# Designing a nanobody against a Bacillales thioredoxin

The target is a thioredoxin from Bacillales, a member of a family of small redox proteins.

Target sequence: METWTREQWETVMHDSSKALFYLYTPICGTCMVASKMMEVIHAMRKSIPMGKADLNYIEDLAVDYQIESVPCLLIAEDGVIKEKIYAFQSVPHLLEKIG

Starting nanobody: QVQLVESGGGLVQAGDSLRLSCAASGLTFSTYIMGWFRQAPGREREFVASIDTDGSTYYGTDSVKGRFAISRDNAKNTMYLQMNSLKPEDTAVYYCAAQRARWGPGSRIYWGQGTQVTVSS

In silico complex, binder last:
């Protein structure tokens, strides 16, 4: 899964009918499990553009998007943030949210 | 001002044990995720272990898992790393890290100065 800057994310979000952005930090233990779930989803949904970022390197996005914790999955549809998911739970749960 | 001070590093032989400590000040310790990272010469800093506010623990690689144990004592504002069955590849500077569990404006990761661990064969 590719690492995106905020600019890359916002370009993809605007240009795509659906896009995913996975936010993490290196010290976040629950992010280790979430990262594995995101790799599975990336393999299962190859037509959906997906990227990731370490929130420590995009703090302005964290402020502007009001990100409360990590791991966080942003789901955008038609250029608009549809959901911010903090409780990943399971791959089936995430797939229900993604569609 | 947040300060993280590591101690317990040193020179040991393969198979030995070491216990690292990280004393924290200037933060509300119980609300922080605490972690250990390490950096060998010429390599990038890598995740070793972390312990969340609820005591849940996480480890970076399979080679660390089962040999290293992270713990915290909130009453002493101190985190520990017990390192057993040390190998030459564990040779690195070990860094304490802290980040507030709830992300918000002004959140940042804090780093200690590091403590050298050298494992000779």

The site combines the target's T25–T30 stretch and M32 with a neighbouring surface that includes L55, N56, E59, A62, V63 and I67–V70. Numbering runs sequentially along each chain, without an antibody scheme. All structures here are predicted, and every effect comes from comparing computed interfaces rather than from measurement. Each variant is made from, and compared with, the best design so far, called the template.

1. What does I33L/R102I/I109T do to the nanobody? It scores level with the template and is not kept. In CDR1, L33 only grazes the target's I27, which I33 lay against. In CDR3, I102 gives up a salt bridge to target E68, while T109 trades nonpolar contact with I27 for hydrogen bonds to target N56. These gains and losses may cancel.

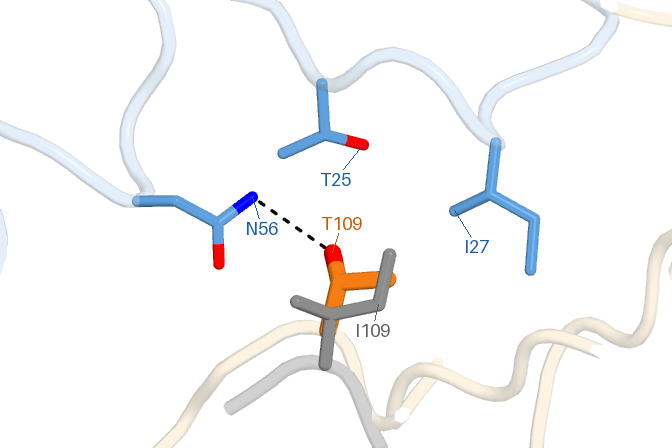
I109T near target T25, I27 and N56, with the old side chain gray, the new one orange and target residues blue. The close-ups each come from a single predicted structure, whose polar contacts are dashed; the text goes by what most predictions agree on, which may be fewer bonds.

2. How does M34F/S50D/R102L fare? It comes out far behind in the prediction, with no reliable binding arrangement. The template's S50, in CDR2, touches target I27 and hydrogen-bonds to its backbone. A charged aspartate may sit poorly there, although the bulkier F34 and the loss of R102's salt bridge could also contribute.

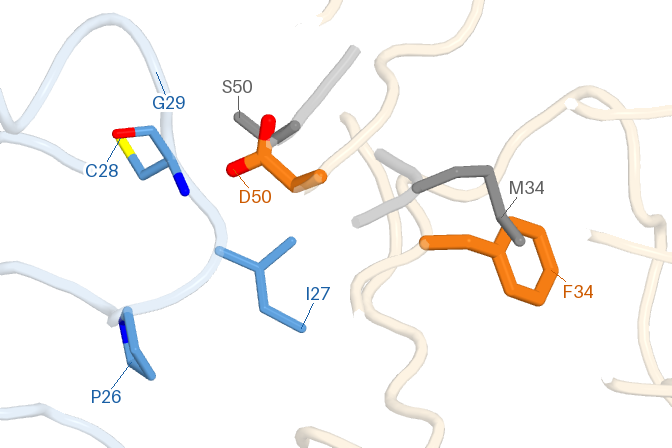
S50D and M34F beside target P26, I27, C28 and G29.

3. What happens with G35M/A98V? The variant scores far below the template, and the model cannot place it with confidence. The nanobody's G35 and A98 are tiny residues at the edge of contact with target I27. Larger side chains plausibly take up room that I27 needs.

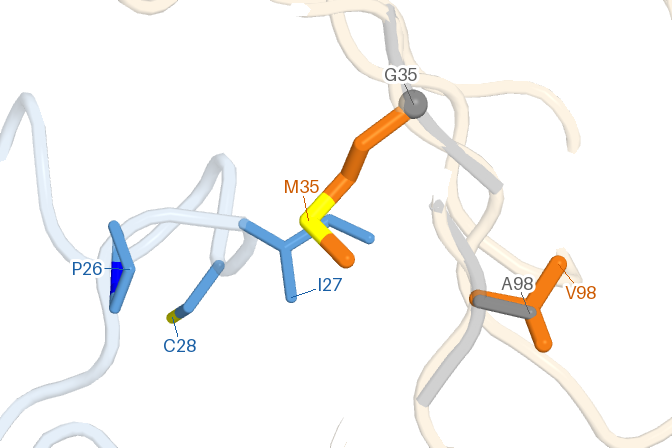
G35M and A98V laid onto the template's pose, near target P26, I27 and C28.

4. What is the effect of I109V alone? The modelled interaction gets weaker. Valine, one carbon shorter, still touches target N56 but no longer reaches I27. The nanobody's Q99 also loses its hydrogen bond to N56, while gaining contact with target T25. Unlike the earlier threonine, valine has no polar group that might compensate.

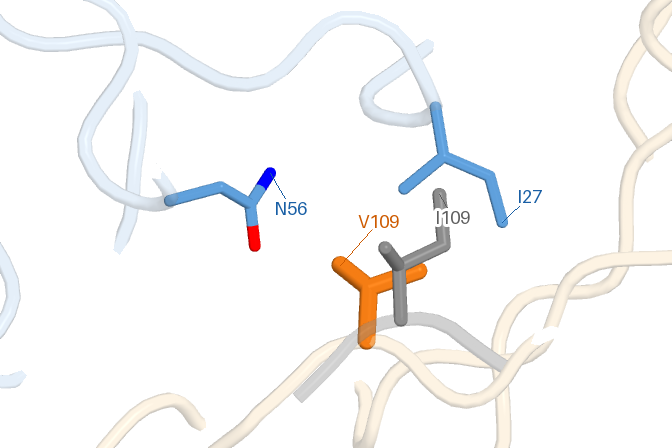
I109V with target I27 and N56.

5. Where does Y58F/Q99E land? The prediction is essentially unchanged, and the template stays. In CDR2, F58 covers target G29 and T30 as tyrosine did, suggesting that the hydroxyl is dispensable. E99 keeps the hydrogen bond to target T25 and lies closer against that residue, but loses the bond to N56.

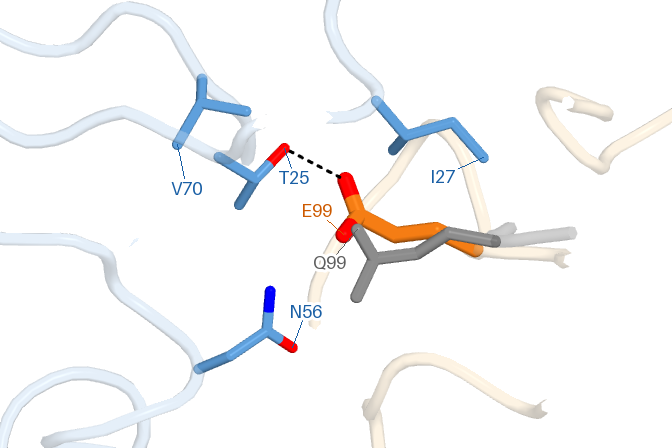
Q99E among target T25, I27, N56 and V70.

6. How does I33A/Y58H/Q99E compare? It falls far below the template, with no trustworthy model of the complex. Since Q99E appeared in a neutral variant, suspicion falls on the other replacements. Alanine removes most of the side chain that met target I27, and histidine offers G29 and T30 a smaller, more polar ring.

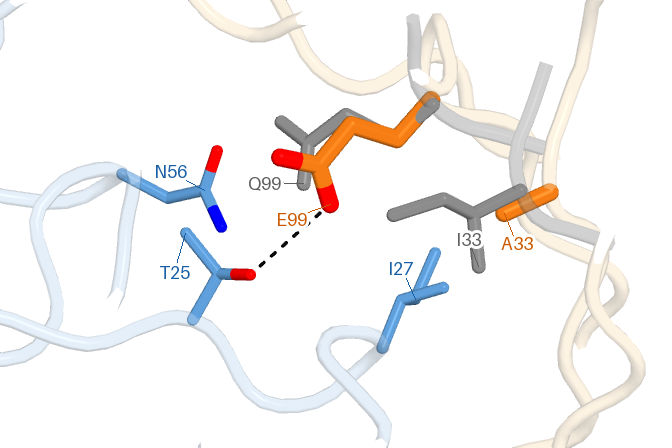
Q99E and I33A near target T25, I27 and N56.

7. What comes of G35Y/S107D? It is predicted to destabilize the complex severely, leaving the docking uncertain. Tyrosine puts a large ring where glycine left space beside target I27. Aspartate brings a negative charge close to target E59, which S107 only brushed. Crowding, repulsion or both could be responsible.

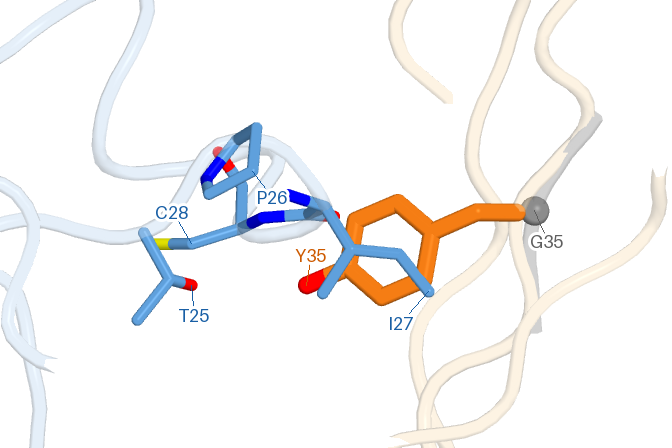
G35Y laid onto the template's pose, beside target T25, P26, I27 and C28.

8. What does I33Y/I109H change? This variant comes out behind in the prediction. Y33 meets target C28 instead of I27, and H109 also leaves I27, hydrogen-bonding to target N56 and resting against N56 and Y57. The new contacts apparently do not repay the loss of nonpolar cover on both sides of I27.

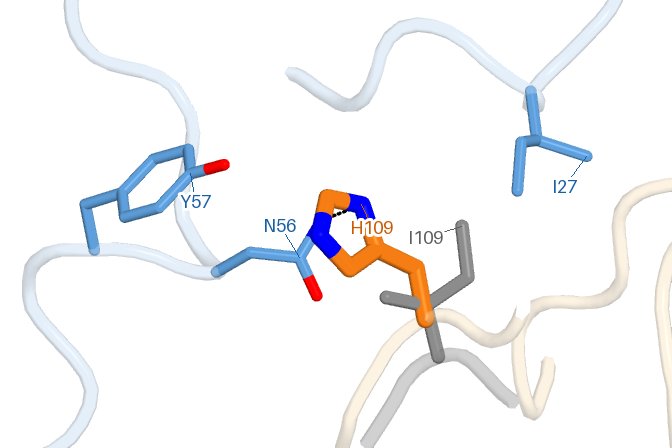
I109H with target I27, N56 and Y57.

9. How does Y58F/I109L perform? It scores above the template and takes its place. F58 preserves the contacts with target G29 and T30, while L109 stays against I27 and lets go of N56. Leucine's different branching may suit I27 better, but neither replacement is tested alone, so the credit cannot be assigned.

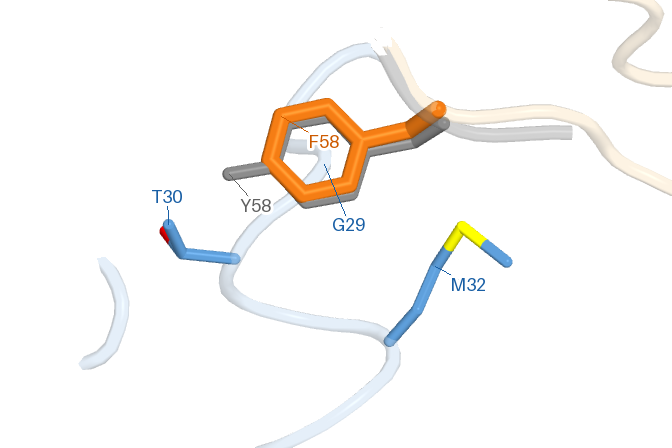
Y58F beside target G29, T30 and M32.

10. What follows from G35N/F58S/L109P? The modelled interaction gets much weaker, and no dependable pose emerges. Serine strips the ring from target G29 and T30, proline replaces the leucine against I27 and constrains the CDR3 backbone, and asparagine adds polar bulk at position 35. Any of these could be costly.

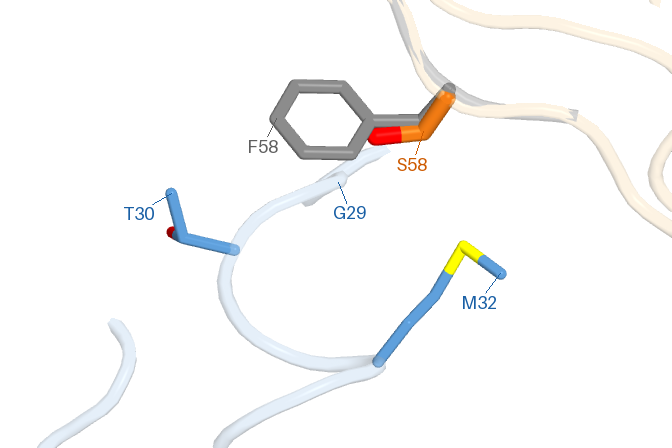
F58S laid onto the template's pose, near target G29, T30 and M32.

11. What does I33W do by itself? It is predicted to stabilize the complex and becomes the template. Tryptophan keeps the contact with target I27 and extends to C28 and V70, a span that isoleucine, leucine and tyrosine did not achieve. That broad coverage probably explains the gain. Nearby, the nanobody's Q99 settles against target T25, L109 reaches P26, and A101 forms a backbone hydrogen bond with S69.

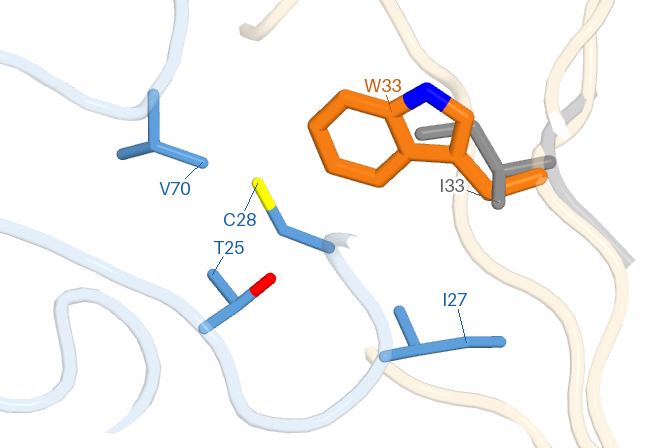
I33W among target T25, I27, C28 and V70.

12. How does the model respond to G35D/D52G? The variant scores far below the template, and the nanobody shifts position. G35 and D52 lightly touched target I27 and T30, respectively, and neither replacement holds a steady contact. The nanobody's W33 loses I27 and C28, and its F37 loses P26. New contacts, including the nanobody's W111 against I27, do not appear to compensate.

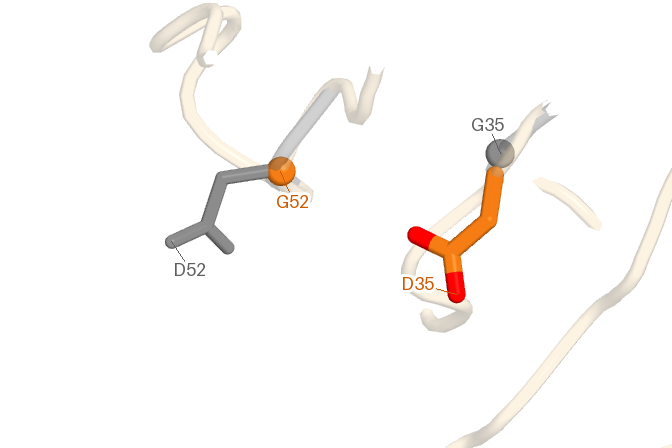
G35D and D52G with the template laid onto the new pose, where no target residue is close enough to be drawn.

13. What is the result of F58I/L109F? It comes out far behind in the prediction, without a convincing docked structure. Both positions remain hydrophobic, so shape is the likely issue. Isoleucine lacks a flat face for target G29 and T30, and phenylalanine may be too bulky where leucine met P26 and I27.

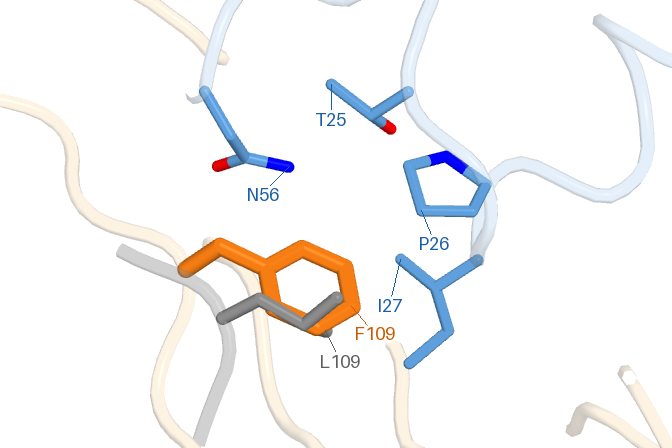
L109F near target T25, P26, I27 and N56.

14. How does A98P/L109Q turn out? The modelled interaction gets far weaker, and the nanobody's placement is uncertain. Proline may distort the base of CDR3 near target I27, while glutamine puts a polar amide where leucine met the nonpolar P26 and I27. Their effects cannot be separated.

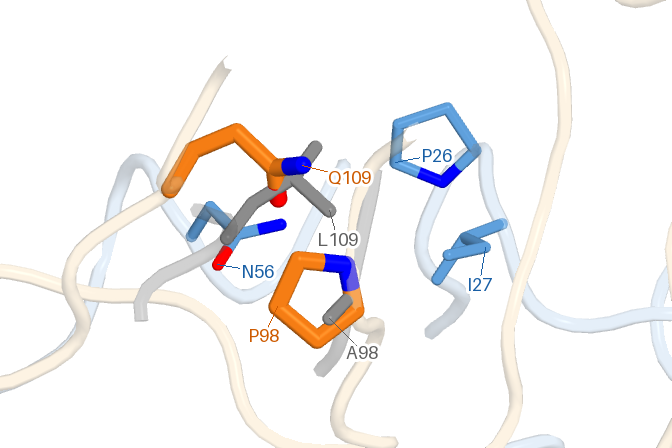
L109Q and A98P laid onto the template's pose, near target P26, I27 and N56.

15. What about G35A/F58M? It scores far below the template, and the model settles on no credible complex. Alanine adds just a methyl group near target I27, while methionine replaces the ring over G29 and T30 with a flexible chain. Either the space at 35 is very tight, the ring matters greatly, or both.

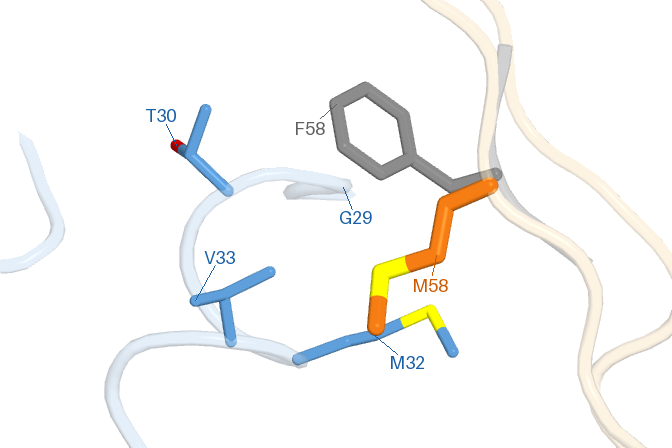
F58M laid onto the template's pose, beside target G29, T30, M32 and V33.

16. What does A101K/G104T/R108K do in CDR3? It comes out ahead in the prediction and is carried forward. K101 keeps the backbone hydrogen bond to target S69, T104 makes no lasting contact, and K108 only skims N56 and E59, as arginine did. The nanobody's P105 gains contact with target V63, but R102 loses its salt bridge to E68, W103 its packing against E68, and Q99 its contact with I27. The loop may sit more favorably, though these contacts do not clearly explain the gain.

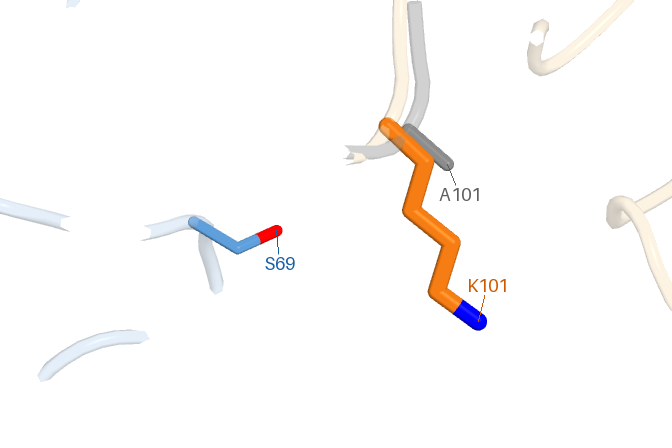
A101K beside target S69.

The best design overall carries I33W/Y58F/A101K/G104T/R108K/I109L. It scores far above the starting nanobody, and its interface is predicted with confidence.

Final nanobody: QVQLVESGGGLVQAGDSLRLSCAASGLTFSTYWMGWFRQAPGREREFVASIDTDGSTFYGTDSVKGRFAISRDNAKNTMYLQMNSLKPEDTAVYYCAAQRKRWTPGSKLYWGQGTQVTVSS

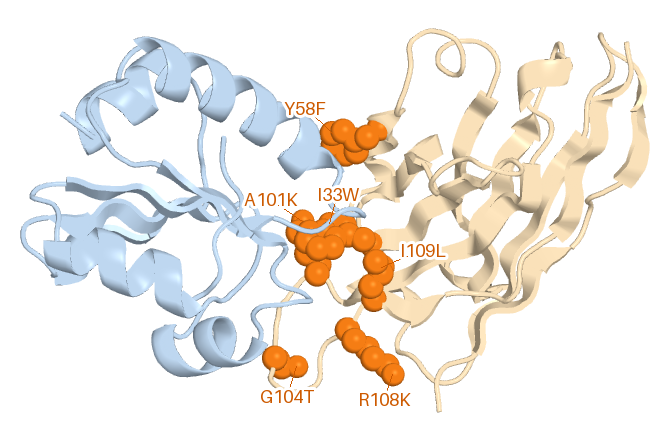
The final complex, with the target pale blue, the nanobody pale orange and side chains that differ from the start as orange spheres.

What does this target want from a binder? The predictions favor a close, mostly nonpolar enclosure for target P26 and I27, built from the nanobody's W33, F37 and L109, with S50 bonding to the I27 backbone. Tryptophan at 33 has the clearest support, as it improves the prediction on its own. They also favor phenylalanine or tyrosine at 58, over target G29 and T30.

The remaining anchors are kept from the start rather than shown to be optimal. The nanobody's F47 rests on target M32, and Q99 hydrogen-bonds to T25 and N56. W103 lies against target L55, E59, A62 and V63 and shares a backbone hydrogen bond with E68, whereas the salt bridge to E68 appears dispensable.

The predictions argue against enlarging the nanobody's G35 or A98, putting a charge at 50, or removing the six-membered ring at 58. Every such variant falls far behind, although each also carries other replacements. At 109, they favor leucine, with enough reach to meet I27 and no bulky ring.